The starting design is a 74-residue minibinder, modelled with the face of its β-sheet lying against the target, putative domain 1 from Alphaproteobacteria.

Target sequence: MTDAPEEDGRTRAAHQFIAALPHCRALSMRVERLGEGEAEISMPWAEDLVGDPRTGVIHGGVISTLMDTTGGAAVLSHETGALATATMDLRIDYMRGATPHHRITARATCFHVTRAVAFVRAEAFDEDAERGPVAVANGAFTLERGA

Starting binder sequence: SPEVEIARLPARSAEEALAQARRIARELSGEDDVVEVVIANNPGYAAAGVRAGRVRVFLYYDRPAGIAHFLILR

The two are predicted to dock like this:
Amino acid sequence: MTDAPEEDGRTRAAHQFIAALPHCRALSMRVERLGEGEAEISMPWAEDLVGDPRTGVIHGGVISTLMDTTGGAAVLSHETGALATATMDLRIDYMRGATPHHRITARATCFHVTRAVAFVRAEAFDEDAERGPVAVANGAFTLERGA
Amino acid sequence: SPEVEIARLPARSAEEALAQARRIARELSGEDDVVEVVIANNPGYAAAGVRAGRVRVFLYYDRPAGIAHFLILR
């Protein structure tokens, strides 16, 4: 997915809010899309996030943080009206290292909702689309509606 | 698609920041009844979600900076 600058007022607002959160600020996260139950958030490669200095590959914990944040965003954007969410379970399969210097994007979809739980499917990818995803995930998040 | 907006206001405490979130939700929705969930309240920050009518306001309060950040969905 690519940005549409003229239509990004909502995305720009979401980005500014996300950028204030400590972990999102530390990783320079950018909201690319926020829709009904869907989210895409990206982050740049950075040398200080490298897990393997021989290859320049980003630490898996960084990828998991990006996917978890994106999953939560997808849940909160869903029509359930939830006011809070927390990760119950996020099962991540890492397929490959992200190519160094590539921007890394997570895409998440909230695909099923019960009264108390939202189910999320997510993937992370870099700019090498033909190599397949960096990681894929399935998870469950709590729904708190305040009522 | 819901309209998304941000705001930032100074606040001397998490309680003041949450009151600001409730006020924003009431004013934008025209509804007096507010539902809220506190997500976090610790020494570094506080976070909450607030809803009045169709308006949801997500609060991140940066306690050291004394600044409340709001994400508004309506």
């Amino acid at each position: 997915m690519t940005d549409a600058p003229e239509e990004d007022g909502r995305t720009r607002a979401a980005h500014q809010f996300i950028a204030a959160l400590p972990h999102c600020r530390a990783l320079s996260m950018r909201v690319e899309r926020l829709g009904e139950g869907e989210a895409e958030i990206s982050m740049p490669w950075a040398e200080d996030l490298v897990g393997d200095p021989r290859t320049g590959v980003i630490h898996g914990g960084v990828i998991s943080t990006l996917m978890d944040t994106t999953g939560g965003a997808a849940v909160l954007s869903h029509e359930t009206g939830a006011l809070a969410t927390a990760t119950m379970d996020l099962r991540i399969d890492y397929m490959r290292g992200a190519t160094p210097h590539h921007r890394i994007t997570a895409r998440a979809t909230c695909f099923h909702v019960t009264r108390a739980v939202a189910f999320v499917r997510a993937e992370a990818f870099d700019e090498d689309a033909e190599r397949g995803p960096v990681a894929v995930a399935n998870g469950a998040f709590t729904l708190e509606r305040g009522a | 698609s819901p309209e998304v907006e941000i705001a930032r206001l100074p606040a001397r405490s998490a309680e003041e920041a949450l009151a600001q979130a409730r006020r924003i939700a009431r004013e934008l929705s025209g509804e007096d009844d507010v539902v809220e969930v506190v997500i976090a309240n610790n020494p570094g920050y506080a976070a909450a979600g607030v809803r009045a009518g169709r308006v949801r306001v997500f609060l991140y309060y940066d306690r050291p900076a004394g600044i409340a950040h709001f994400l508004i969905l309506r």

On one side, binder residues V4, I6, Y60, H69 and L71 cover the target's helical stretch from R10 to P22. On the other, binder V35, V37, I39 and F58 meet a patch formed by target L76, L83, A84 and the C-terminal tail, where binder R51 and R56 hydrogen-bond to the target backbone. All structures and binding effects described here are computed and would need confirmation by experiment. Each step is compared with the reference, the best design up to that point.

The first step pairs V35Y with I39D on the binder's second strand, where V35 touches target G146 and I39 rests on target A84. Predicted binding after these swaps is greatly reduced, and no reliable pose emerges. Tyrosine may crowd the target's tail, or aspartate may bury a charge against alanine, but the two effects cannot be separated.

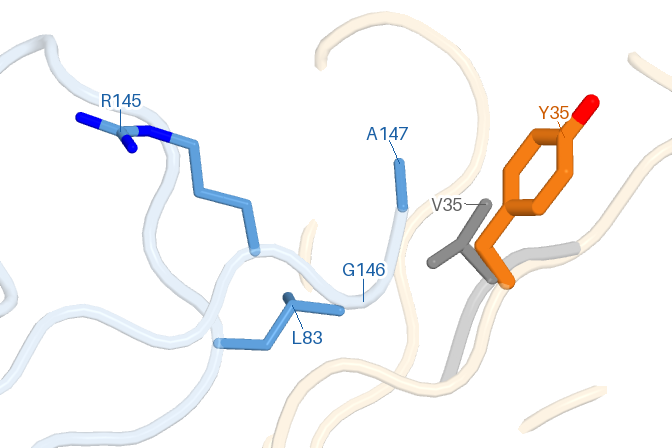
V35Y laid onto the earlier pose near target L83 and R145 to A147, with the old side chain gray, the new one orange and target residues blue. Only one of the repeated predictions is pictured each time, with dashes for its possible hydrogen bonds; the text goes by what most predictions agree on, which may be fewer bonds.

Y60W enlarges a fourth-strand residue that lies against target F17, A20, L21 and P22. The calculations indicate that this swap strongly disfavors complex formation, leaving the binder without a dependable placement. Tryptophan keeps the aromatic character, so the likely difficulty is fitting its fused rings into a site that accommodates one.

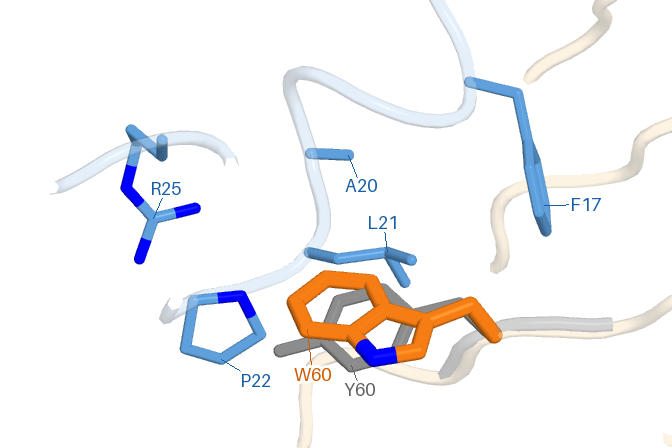
Y60W laid onto the earlier pose, among target F17, A20, L21, P22 and R25.

F70E changes a fifth-strand residue that only grazes target F17. Its predicted effect on binding is highly unfavorable, and the complex is no longer well defined. Side chains alternate along a strand, so with H69 and L71 facing the target, F70 probably points into the binder's core. A charge there could destabilize the sheet that presents the interface.

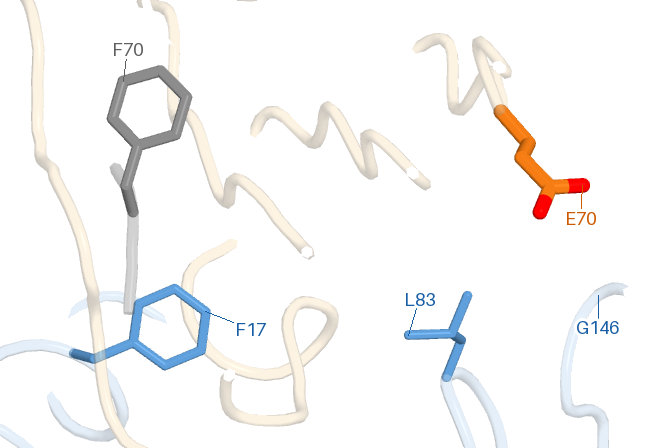
F70E placed on the earlier pose, with target F17, L83 and G146.

The next step combines V37D and G49P. Binder V37 sits against target L83, A84 and E144, while G49, on the third strand, scarcely reaches L83. Modelled binding goes down sharply, with no trustworthy pose. Either swap could be responsible: aspartate brings a negative charge to a nonpolar patch beside a glutamate, and proline removes a backbone hydrogen-bond donor and tends to distort strands.

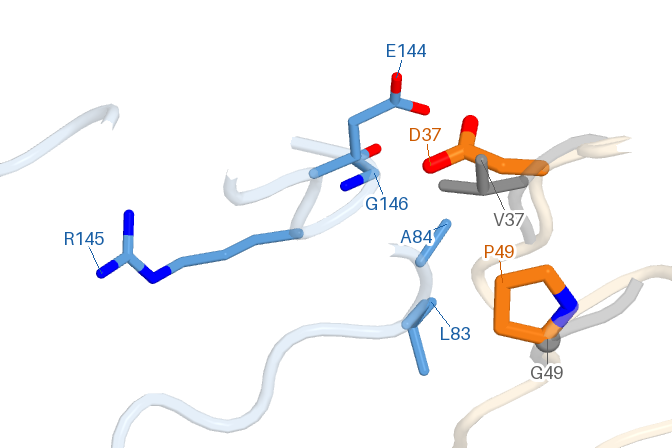
V37D and G49P laid onto the earlier pose, beside target L83, A84 and E144 to G146.

V35S puts a small polar residue in place of the valine touching target G146. The computed result is tighter binding, and this variant becomes the reference. Serine touches the same glycine, so the contacts do not explain the gain. It may simply be better suited to a partly exposed position beside the target's tail.

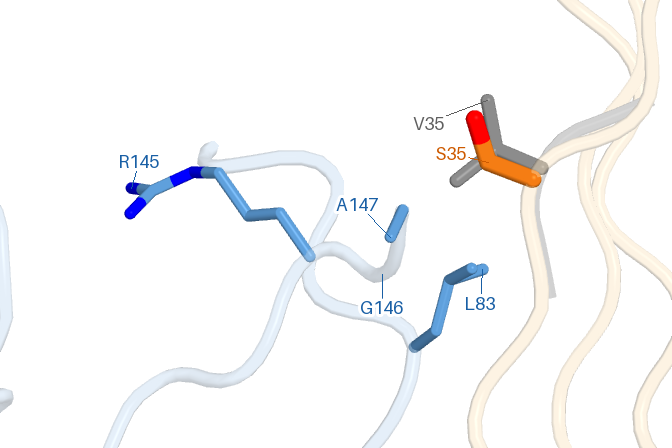
V35S beside target L83, R145, G146 and A147.

Y60K replaces the ring covering target F17, A20, L21 and P22 with a flexible, charged chain. Predicted binding deteriorates severely against the reference, and the binder finds no convincing position. Together with the tryptophan result, this suggests a site that prefers a flat, largely nonpolar group of moderate size.

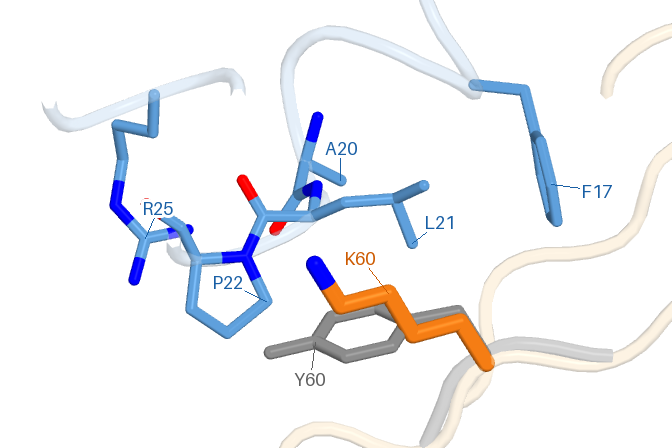
Y60K placed on the earlier pose, with target F17, A20, L21, P22 and R25.

V37A trims the second-strand valine that meets target L83, A84 and E144. Expected binding after the swap is essentially unchanged, and the reference keeps valine. Of those contacts, alanine retains only L83, while a backbone hydrogen bond appears between binder E36 and target A147. That bond may offset the lost packing, or the full bulk of valine may be unnecessary.

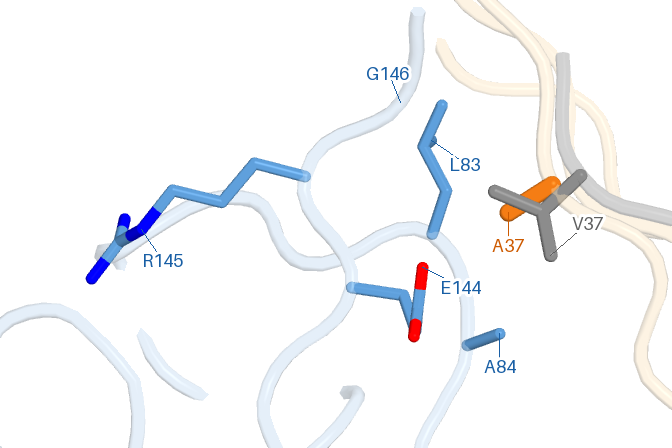
V37A against target L83, A84 and E144 to G146.

S35V and H69N are made together, changing the serine beside target G146 and the fifth-strand histidine that lies on target F17 and A20. By calculation, the pair strongly disfavors the complex, and no reliable pose remains. Restoring valine undoes an earlier gain, but the starting design has a defined pose with that valine. Loss of the histidine ring is therefore a plausible contributor, although H69N is not tested alone.

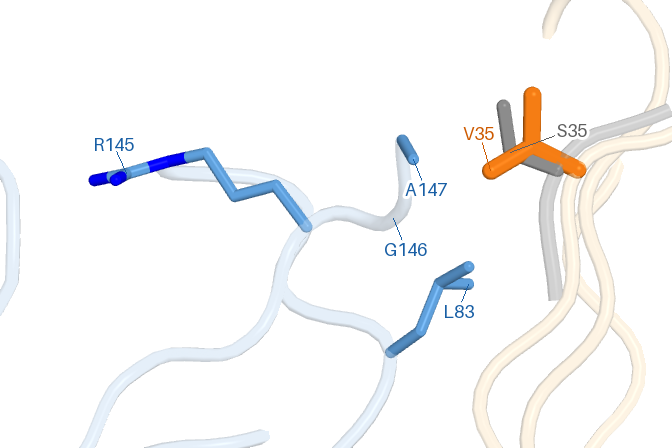
S35V near target L83, R145, G146 and A147.

I6Y places an aromatic residue on the first strand, where isoleucine contacts target A13 and Q16. The predicted effect is highly favorable, and the swap joins V35S in the reference. Tyrosine keeps both contacts and also reaches target F17. Elsewhere, binder L71 gains target A14 and binder F58 loses touch with F17. The longer, flatter side chain seems to cover the helix more fully, perhaps with a small shift in how the sheet sits.

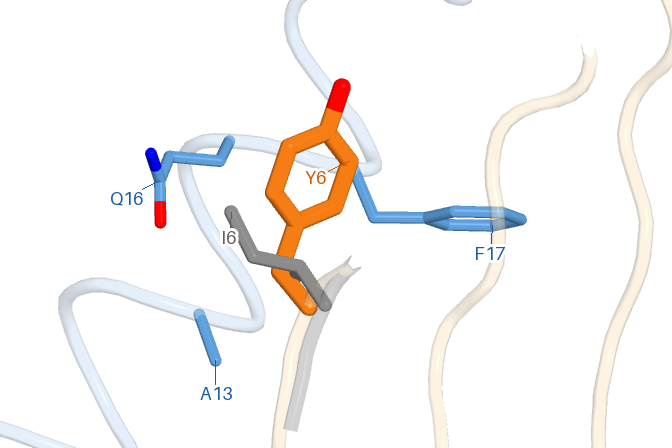
I6Y against target A13, Q16 and F17.

The following step joins A25L, at a position in the binder's helix with no lasting target contact, to Y60F, on the ring facing target F17, A20, L21 and P22. Modelled binding stays about where it is, and neither swap is kept. Binder L25 makes no stable contact either, and F60 preserves all of tyrosine's partners, while binder S35 settles against target G146. Unless the swaps cancel each other, the ring at position 60 matters more than its hydroxyl.

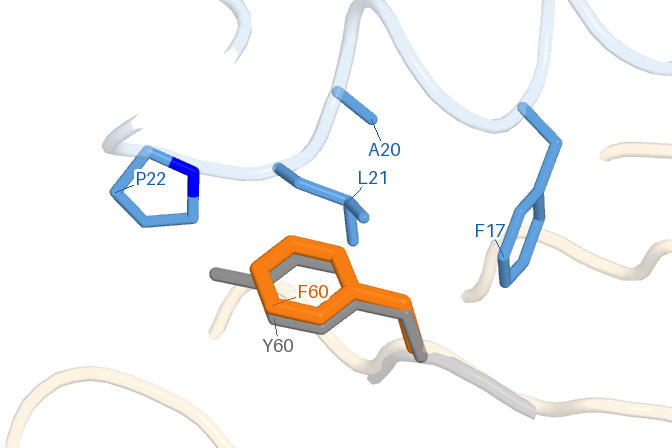
Y60F among target F17, A20, L21 and P22.

H69S shortens the histidine that spans target F17 and A20. The computation gives weaker binding, so histidine stays. Serine still touches F17 but no longer reaches A20. The position appears to need enough side-chain surface to bridge these residues on successive turns of the helix, which a ring provides well.

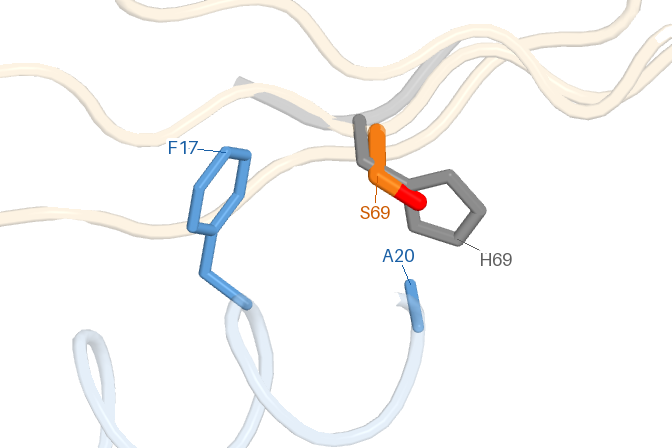
H69S beside target F17 and A20.

E36Q and L71F come next. Binder E36 merely brushes target L83, G146 and A147, whereas L71 fits against target A13, A14 and F17. Relative to the reference, predicted binding deteriorates greatly, and the binder's placement becomes uncertain. A rigid phenyl ring may be too large where sheet and helix approach closely, though a contribution from E36Q cannot be excluded.

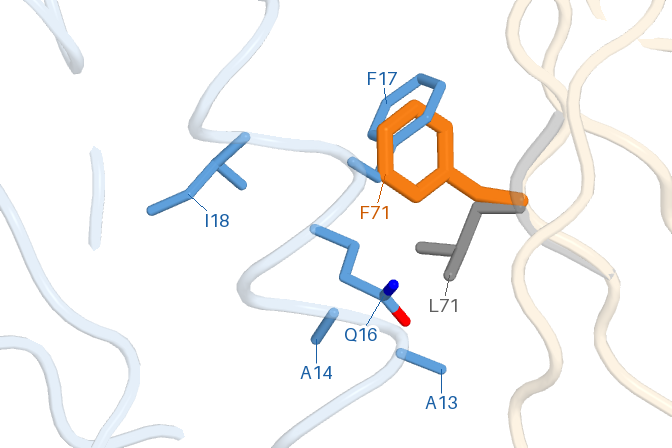
L71F laid onto the earlier pose, with target A13, A14, Q16, F17 and I18.

Y6E substitutes an acid for the binder tyrosine lying across target A13, Q16 and F17. Binding after this swap is predicted to be much reduced. Glutamate holds A13 and Q16 but loses F17, and a contact gained between binder S35 and target G146 does not compensate. Neither isoleucine nor glutamate reaches F17, which supports aromatic packing as tyrosine's advantage. Shielding a carboxylate from water may add a further cost.

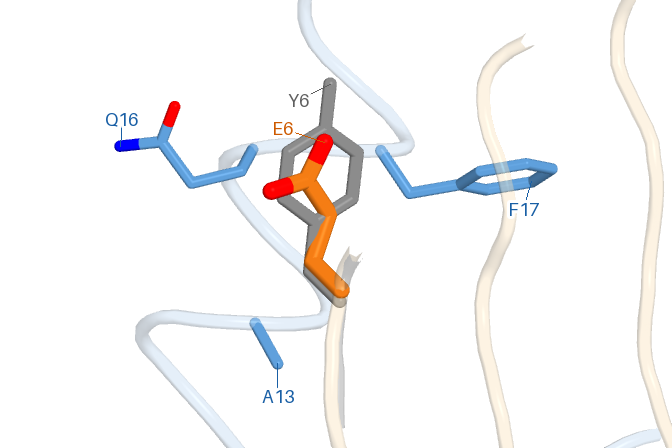
Y6E against target A13, Q16 and F17.

A47M lengthens a third-strand alanine that has no persistent contact with the target. The calculations find it roughly neutral toward complex formation, and the reference is unchanged. Methionine only skims target L21, probably covering too little surface to matter. The contact between binder S35 and target G146 appears here too, again without evident benefit.

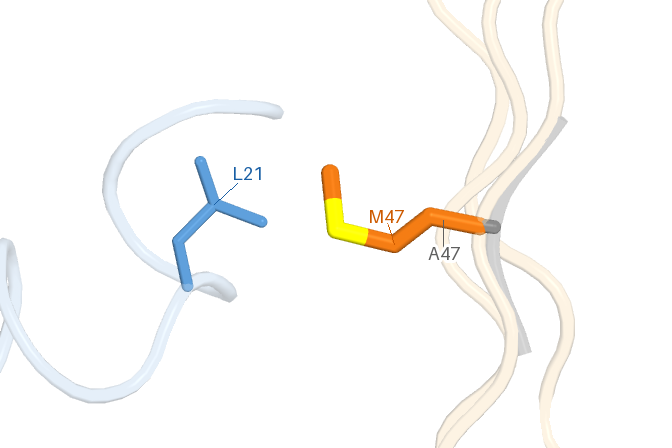
A47M near target L21.

A47M is then combined with P2L, in the binder's N-terminal loop. Neither original residue is regularly in touch with the target. The computed effect is favorable, and both swaps pass into the reference. Binder L2 lies against target R10 and E36 and makes a backbone hydrogen bond to that glutamate, while M47 still only grazes target L21. Since A47M alone is neutral, the gain most likely comes from P2L. Leucine offers nonpolar surface to the long stems of these charged side chains, and replacing proline also frees the backbone and supplies an amide hydrogen.

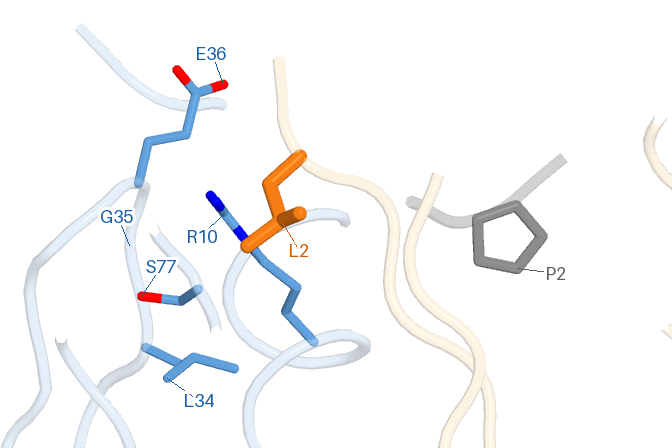
P2L, with the old binder laid onto the new pose, near target R10, L34, G35, E36 and S77.

Y60K is applied to this reference, again removing the ring from target F17, A20, L21 and P22. Predicted binding goes down, and tyrosine is retained. This time a pose is defined: lysine touches F17, A20 and L21 and hydrogen-bonds to the A20 backbone, while binder M47 closes onto L21. However, lysine loses P22 and brings its positive charge near target R25, which probably outweighs the new bond. The penalty is milder than before, perhaps because the contacts added in the meantime help hold the binder in place.

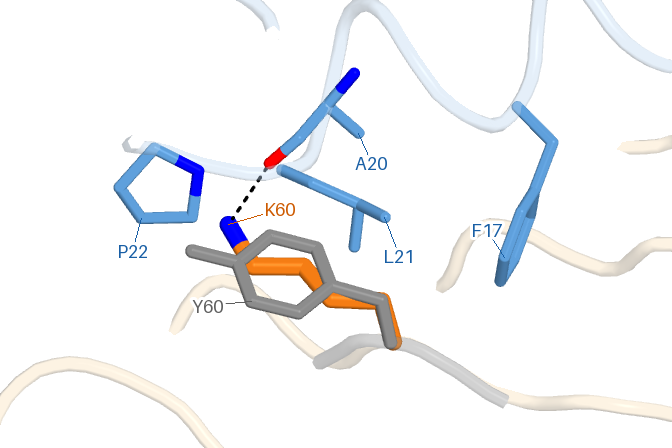
Y60K among target F17, A20, L21 and P22.

The best design overall carries P2L, I6Y, V35S and A47M. It is predicted to bind far better than the starting design, and its interface is modelled with confidence.

Final binder sequence: SLEVEYARLPARSAEEALAQARRIARELSGEDDVSEVVIANNPGYAMAGVRAGRVRVFLYYDRPAGIAHFLILR

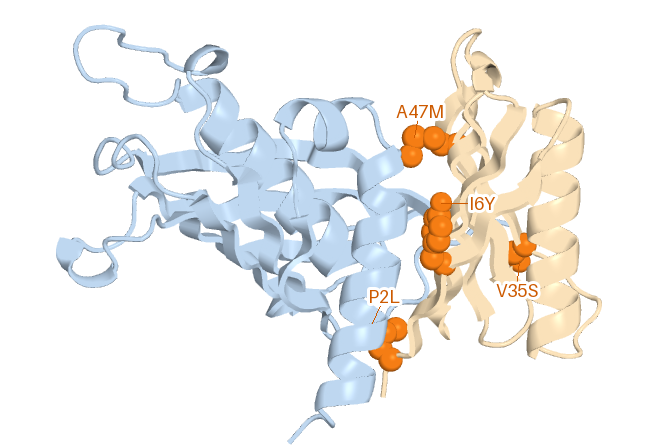
The whole final complex, with the target pale blue, the binder pale orange and the side chains that differ from the start shown as orange spheres.

The predictions favor a binder that surrounds target F17 and its helix with closely fitted rings and nonpolar side chains. On the binder, this means tyrosine at position 6, tyrosine or phenylalanine at 60, histidine at 69 and leucine at 71, with leucine at 2 extending the interface to target R10 and E36. Around target L83, they favor valine or alanine at binder position 37 and a small serine at 35. Binder I39 and F58 add nonpolar packing there, and R51 and R56 bond to the target backbone, though none of these is varied alone. Methionine at 47 appears optional.

The predictions argue against glutamate at binder position 6, lysine or tryptophan at 60, shrinking 69 to serine, and a charge at the probably inward-facing position 70. With less certainty, because the swaps come in pairs, they also discourage aspartate at 37 or 39, aromatic bulk at 35 or 71, asparagine at 69, and proline within the third strand.